The binder covered a largely helical surface on the MGS-like domain of the carbamoyl phosphate synthase large chain from Clostridium perfringens. Hydrophobic side chains lay among charged and polar ones there, next to a short strand and the target's C-terminal tail.

Target sequence: MYTGDKGKTILATIKKHDKKEFMELSKDLDKLGYNFIATTGTANELREAGIDAKEVRRIGEESPNIMDLIKNKEIDLVVNTPTKANDSKRDGFHIRRAAIERNIGVMTSLDTLKALVELQKEGAHNRELEVFNLI

Starting binder, 75 residues: SPSYRALFLLAKERARNELEKNGVDNEGAYYIFEKVFEEGDFDDKKGLRKALRRLRRVLRAILKAAREEEEEEEE

In silico complex, binder last:
């Protein structure tokens, strides 16, 4: 039985302005047992912060790329902070849509990611969300 | 309570996901979700439940409106 014992994998696509805050949160997430996959810029910053990160190619580049990982269910949580830049906005939408269709959690706000960290540090979990029938 | 605030933020993100799942990508809807969060009282469980009910009501209203708009276009 491996589903409860394996670390969870985060795919991180973080806009430039949010990267500093994301790095602070990533230290807590690393301690909680999360593994990271990110595009080159974010992966380099994770490594500079002392966190192992696997690099992935952008949507539309050669395999394996972000879409391949999502389709192969190699991702447990997507953290994508949206941007208004036209090409990046389109890529973010496709990433999020593909993840959502495959029941992969998606977070678009670092405030929400921080909330997840706080709840997991306190021992709270998704079961409380299900009990409240939040959606 | 920090925990109740955190639970609402997770619910808000799931509501956003539900909109996208149903093909609704609406900046106005996201703004309304943010207003529900801003106006919510997270000091106790009763406040959280009230905010969550409001969030669900808004989400359902948005999805209903989207469905009705689609039906009108088909007619």
């Amino acid at each position: 039985m491996y589903t409860g014992d394996k670390g969870k994998t985060i795919l991180a696509t973080i806009k430039k302005h949010d990267k500093k805050e994301f790095m602070e949160l990533s230290k807590d997430l690393d301690k909680l047992g999360y593994n990271f996959i990110a595009t080159t810029g974010t992966a380099n910053e994770l490594r500079e912060a002392g966190i192992d990160a696997k690099e992935v190619r952008r949507i539309g580049e050669e395999s394996p790329n972000i879409m391949d990982l999502i389709k192969n269910k190699e991702i447990d949580l997507v953290v994508n902070t949206p941007t208004k830049a036209n090409d990046s906005k389109r890529d973010g939408f496709h990433i999020r849509r593909a993840a959502i269709e495959r029941n992969i959690g998606v977070m678009t706000s670092l405030d929400t990611l921080k909330a997840l960290v706080e709840l997991q540090k306190e021992g709270a979990h998704n079961r409380e969300l299900e009990v409240f029938n939040l959606i | 309570s920090p925990s109740y605030r955190a639970l609402f933020l997770l619910a808000k993100e799931r509501a956003r996901n539900e909109l996208e799942k149903n093909g609704v990508d609406n900046e106005g809807a996201y703004y309304i979700f943010e207003k529900v969060f801003e106006e919510g009282d997270f000091d106790d469980k009763k406040g959280l439940r009230k905010a969550l009910r409001r969030l669900r009501r808004v989400l359902r209203a948005i999805l209903k409106a989207a469905r009705e708009e689609e039906e009108e276009e088909e007619e």

The binder's first helix ran from target Leu119 and Ala115, past Thr108, to Ile100 and Arg96, while its third helix met Leu134 and Ile135 in the target's tail. Each trial altered the best design so far, called the baseline. All structures and outcomes here are a model's predictions, plausible but untested by experiment.

## Trial 1: positions 7, 17 and 45

In Leu7Gly/Asn17Met/Lys45Glu, the original leucine had rested on target Leu119 and the asparagine on target Ile100, while the lysine had no stable contact. The model rated the variant less likely to bind and could not place it reliably. Glycine removes a packing side chain and tends to destabilize helices, although its effect was not isolated.

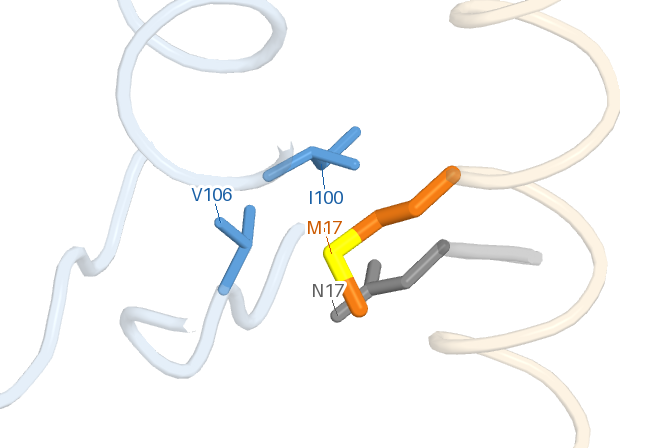
Asn17Met is shown near target Ile100 and Val106, with the old side chain gray, the new one orange and target residues blue. These views use one predicted model apiece and draw its polar contacts as dashes; the description keeps to bonds found in a majority of the models.

## Trial 2: positions 7 and 17

Leu7Val/Asn17His changed the same partners of target Leu119 and Ile100. Predicted binding became far less likely, and no dependable complex emerged. Valine, like glycine, may lack leucine's reach, but both trials also removed binder Asn17.

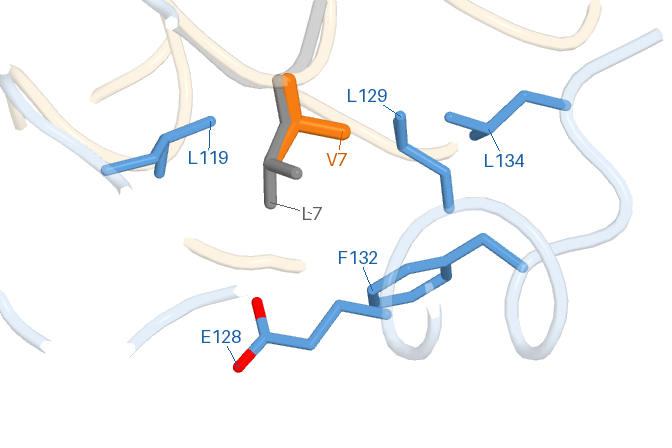
Leu7Val is overlaid on the earlier pose, near target Leu119 and Phe132.

## Trial 3: position 6

Ala6Thr enlarged a residue lying against target Ala115 and Leu119. By the model, binding was about as likely as before, and the baseline stayed. Threonine kept only the Ala115 contact. Binder Ser1 and Pro2 reached target Glu122 and Leu119, but binder Leu7, Leu9 and Leu10 lost their packing on that helix, so gains and losses may have cancelled.

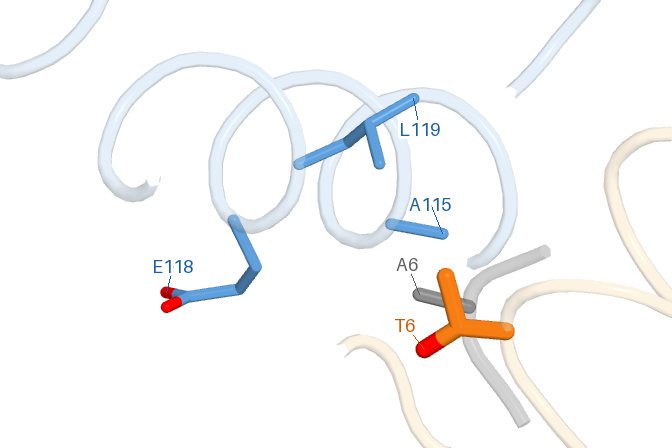
Ala6Thr appears beside target Ala115, Glu118 and Leu119.

## Trial 4: position 13

Glu13Phe replaced a glutamate that nestled against target Met107, Thr108 and Thr112 and hydrogen-bonded to both the backbone and side chain of Thr108. This substitution alone made binding far less likely in the model, leaving the binder's placement uncertain. A phenyl ring cannot supply those hydrogen bonds and was probably too bulky as well.

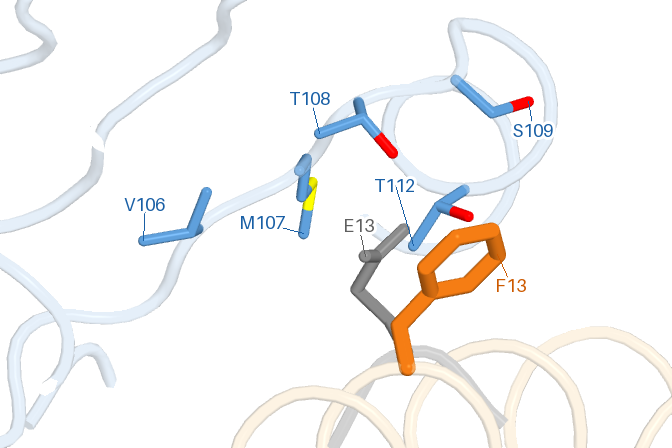
Glu13Phe is drawn with target Met107, Thr108 and Thr112.

## Trial 5: positions 13, 14 and 20

Glu13His/Arg14Trp/Glu20Asp altered the partner of target Thr108, an arginine that grazed target Ile135, and a glutamate that touched target Ile100 and formed a salt bridge with Arg96. The model judged the variant much less likely to bind and found no convincing arrangement. Histidine may have failed to reproduce the bonds to Thr108, though either accompanying substitution could have contributed.

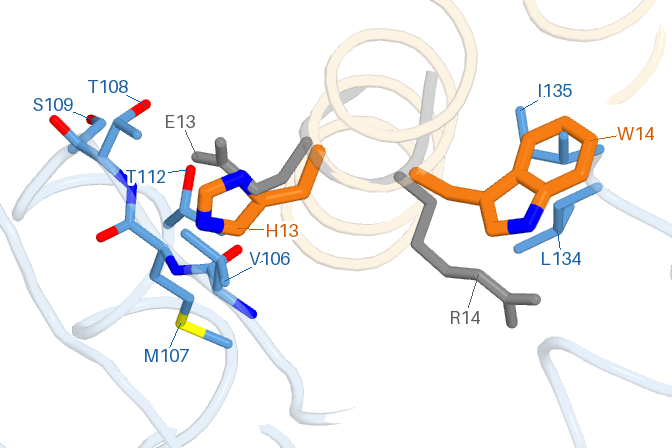
Glu13His/Arg14Trp is overlaid on the earlier pose, near target Thr108 and Ile135.

## Trial 6: positions 14 and 56

Arg14Val/Arg56Met removed two arginines that only brushed target Ile135 and Leu134, respectively. The computed likelihood of binding fell, and the complex was poorly defined. Such marginal contacts did not explain the loss.

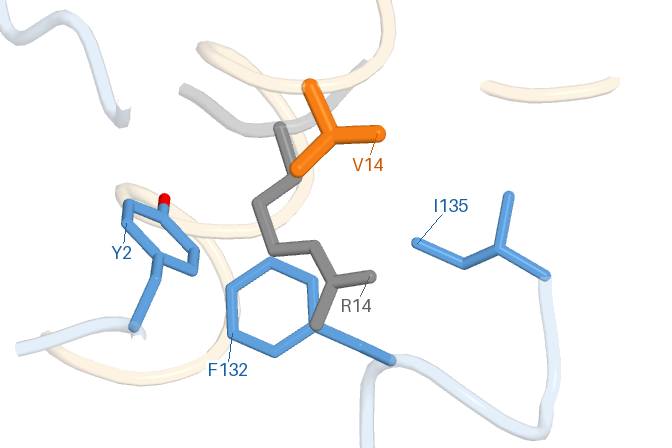
Arg14Val is shown with target Tyr2, Phe132 and Ile135.

## Trial 7: position 14

Arg14Tyr changed just the arginine at the edge of target Ile135. This variant, too, was less likely to bind by the model, with no trustworthy placement. Together with the tryptophan and valine variants, it suggested that a flexible polar side chain suited this position better than an aromatic or branched one.

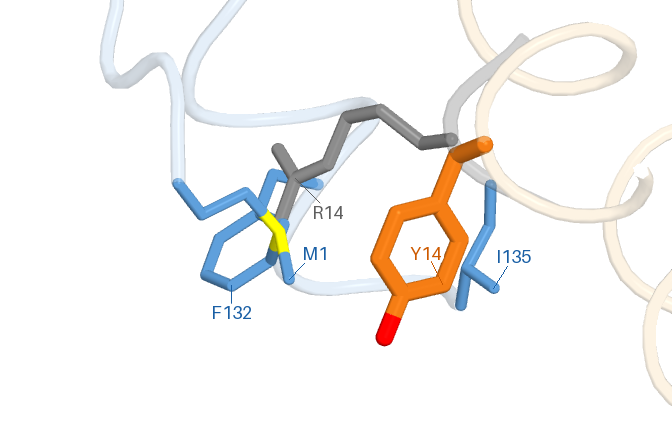
Arg14Tyr appears near target Met1, Phe132 and Ile135.

## Trial 8: positions 3, 23 and 48

Ser3Asn/Gly23Asp/Leu48Phe replaced a serine hydrogen-bonded to target Glu122, a loop glycine just within reach of target Arg97, and a third-helix leucine without a regular target partner. The model found this design far more likely to bind, and it became the baseline.

Binder Asn3 hydrogen-bonded to both target Glu118 and Glu122, and binder Asp23 formed a salt bridge with Arg97. The phenylalanine made no consistent target contact in this comparison. Polar links at both ends of the first helix plausibly helped, but no substitution could be credited individually.

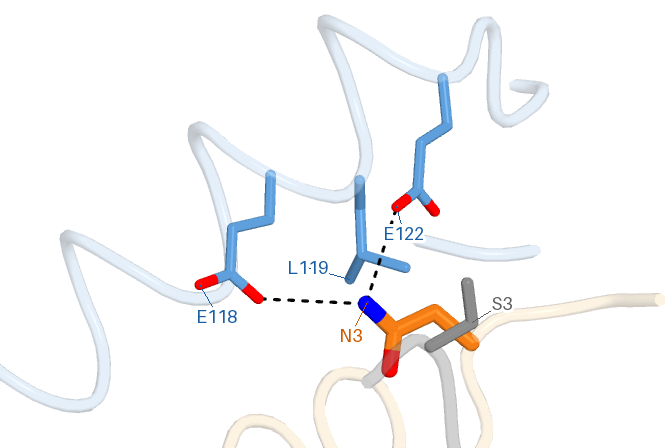
Ser3Asn is drawn beside target Glu118, Leu119 and Glu122.

## Trial 9: position 13

Glu13Gln exchanged the acid bonded to target Thr108, and in this baseline to Thr112, for an amide of similar size. Binding became more likely by the model, and the substitution was kept.

Glutamine retained the hydrogen bonds to Thr108, gave up the one to Thr112, and touched target Val106, as binder Asn17 now did too. A neutral amide probably cost less to bury than a carboxylate, while offering the same reach.

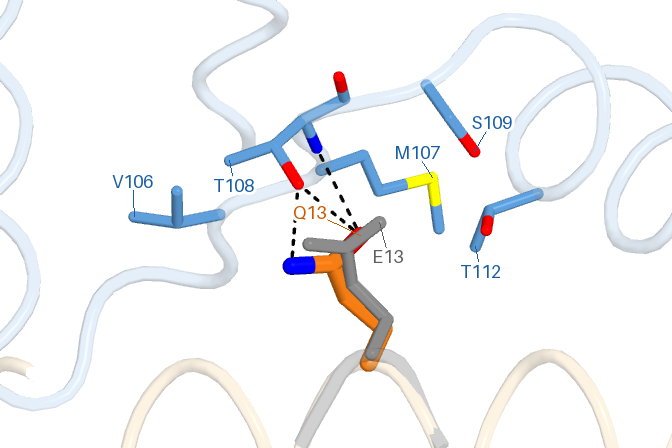
Glu13Gln is shown among target Val106, Met107, Thr108 and Thr112.

## Trial 10: positions 6, 7 and 30

Ala6Leu/Leu7Ala/Tyr30Phe involved the alanine facing target Ala115 and Leu119, the leucine against target Leu119 and Phe132, and a second-helix tyrosine on target Ala85. The result was far less likely to bind, according to the model, which settled on no clear pose. Swapping small and large side chains may have crowded one spot and hollowed out the next, although the lost tyrosine hydroxyl could also have mattered.

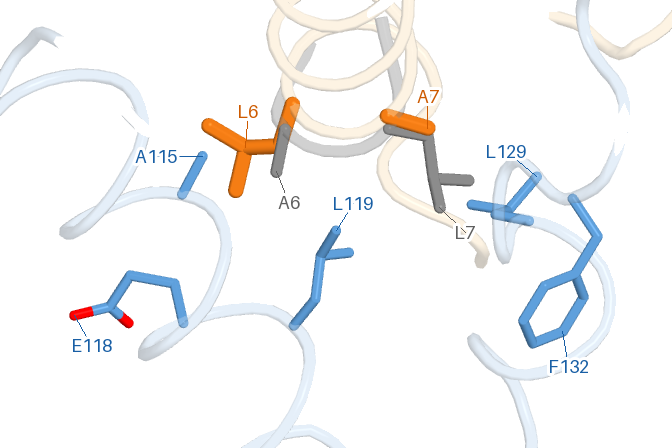
Ala6Leu/Leu7Ala appears with target Ala115, Leu119 and Phe132.

## Trial 11: positions 13 and 24

Gln13His/Val24His replaced the glutamine bonded to target Thr108 and a loop valine that skimmed target Asn86. The predicted chance of binding dropped sharply, and no reliable contacts could be assigned. As in trial 5, a rigid histidine ring seemed a poor match for Thr108, though again it was not tested alone.

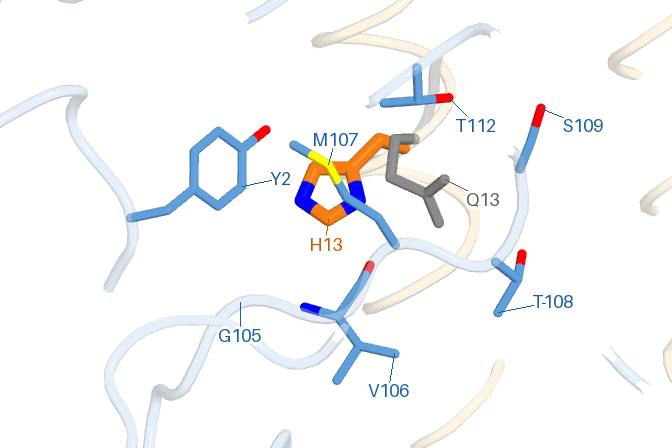
Gln13His is drawn near target Val106, Thr108 and Thr112.

## Trial 12: position 23

Asp23Gln neutralized the salt-bridge partner of target Arg97. The modelled likelihood of binding hardly moved, so aspartate remained. Glutamine lay against Arg97 instead, and binder Tyr30 lost touch with target Ala85. The charge pair was apparently dispensable, which cautioned against attributing the gain in trial 8 to it.

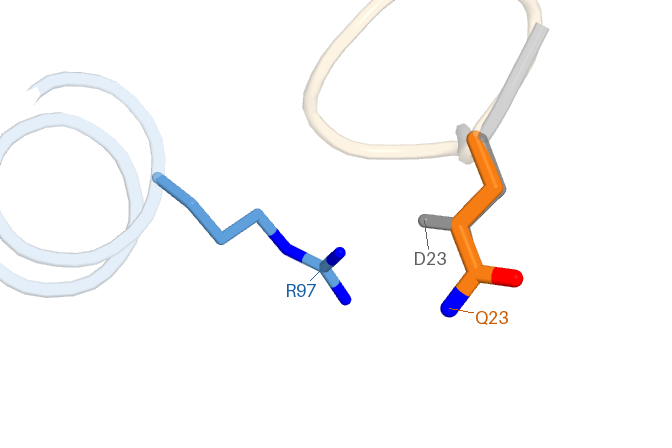
Asp23Gln is shown next to target Arg97.

## Trial 13: positions 13, 20 and 52

Gln13Asp/Glu20Gln/Leu52Val changed the glutamine at target Thr108, the glutamate paired with target Arg96, and a leucine in slight contact with target Phe132. The model considered binding far less likely and left the pose unresolved. Aspartate was perhaps too short for the bonds that glutamate and glutamine had made, but the other substitutions confounded that reading.

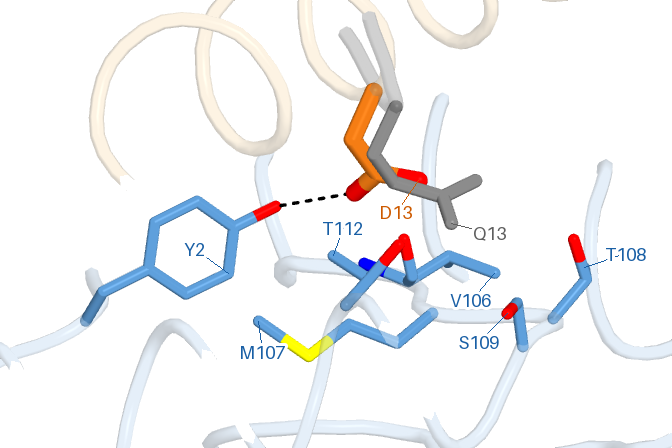
Gln13Asp appears among target Met107, Thr108 and Thr112.

## Trial 14: positions 48, 55 and 56

Phe48Gln/Leu55Phe/Arg56Ala lay wholly in the third helix. In this baseline the phenylalanine leaned on target Phe132, the leucine grazed Ile135, and the arginine rested on Leu134. By the model, the variant was far less likely to bind.

Binder Gln48 hydrogen-bonded to target Arg127, which binder Leu7 also touched, and binder Phe55 met target Leu134, which the alanine scarcely reached. However, binder Asn3 lost its bond to target Glu118, and binder Leu7 and Gln13 lost packing against target Leu119 and Thr108, respectively. The changes at the tail may have shifted the first helix out of place.

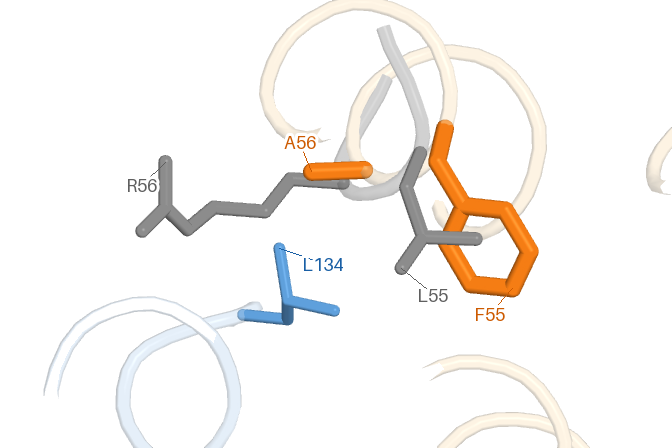
Leu55Phe/Arg56Ala is shown at target Leu134, with the old binder overlaid on the new pose.

## Trial 15: positions 14 and 20

Arg14Gln/Glu20Thr replaced an arginine that by now touched target Phe132 and hydrogen-bonded to Asn133, and the glutamate on target Arg96 and Ile100. The pair made binding more likely in the model and entered the baseline.

Binder Gln14 packed against target Val131 and Phe132 and bonded to the latter's backbone. Binder Thr20 lacked the salt bridge but fitted among target Phe93, Arg96, Arg97 and Ile100. Binder Arg16 lost contact with target Thr108 but also left the like-charged Arg96, while binder Leu59 and Arg60 gained contacts with the target's tail. Broader packing and new backbone bonds probably outweighed the losses, though neither substitution was isolated.

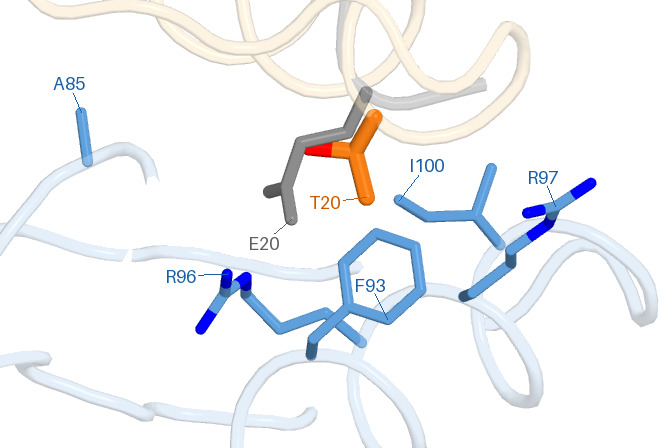
Glu20Thr is drawn with target Phe93, Arg96, Arg97 and Ile100.

## Trial 16: position 21

Lys21Tyr replaced a lysine lying on target Ile100. The variant was predicted to be less likely to bind and was not kept. Tyrosine touched target Ile100 and Glu101, and its backbone bonded to Arg97. Farther away, binder Ala11 and Gln14 lost their hold on target Phe132, which may have cost more than new contacts elsewhere on the tail repaid.

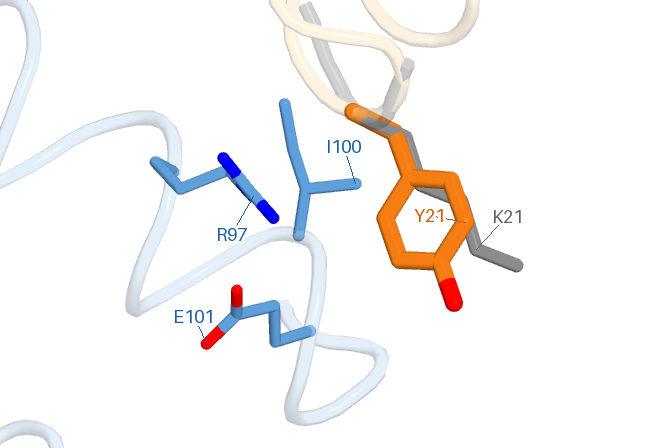
Lys21Tyr appears beside target Arg97, Ile100 and Glu101.

## The resulting design

The best design came from trial 15 and carried Ser3Asn/Glu13Gln/Arg14Gln/Glu20Thr/Gly23Asp/Leu48Phe. By the model, it was far more likely to bind than the starting design.

Final sequence: SPNYRALFLLAKQQARNELTKNDVDNEGAYYIFEKVFEEGDFDDKKGFRKALRRLRRVLRAILKAAREEEEEEEE

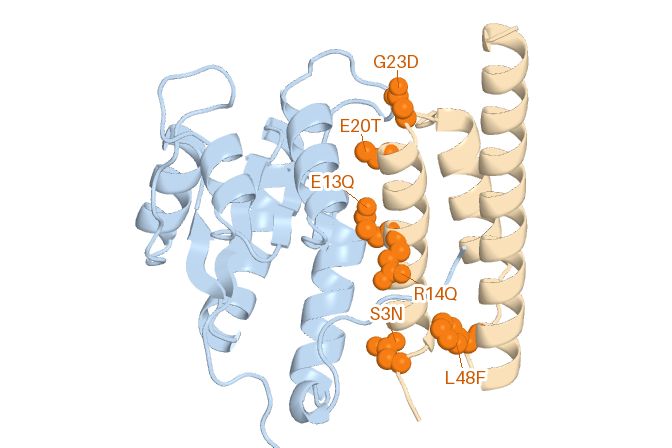
The final complex is shown with the target pale blue, the binder pale orange and the substituted side chains as orange spheres.

The predictions favored an interface centered on binder position 13, where glutamine offered a neutral side chain long enough to hydrogen-bond to target Thr108. On one side, binder Ala6, Leu7, Leu9 and Leu10 covered target Ala115 and Leu119, and an amide at position 3 reached the nearby glutamates. On the other, binder Asn17, a compact Thr20 and Lys21 gathered around target Ile100. The target's tail was met by a flexible polar residue at binder position 14 and by the third helix, with leucines for packing and arginines for backbone hydrogen bonds.

The model disfavored phenylalanine at binder position 13 and tyrosine at 14 or 21. On the weaker evidence of combined substitutions, it also argued against histidine or aspartate at 13, shrinking Leu7, and replacing Asn17 or Arg56. Salt bridges to the target's arginines appeared to matter less than well-fitted packing and hydrogen bonds.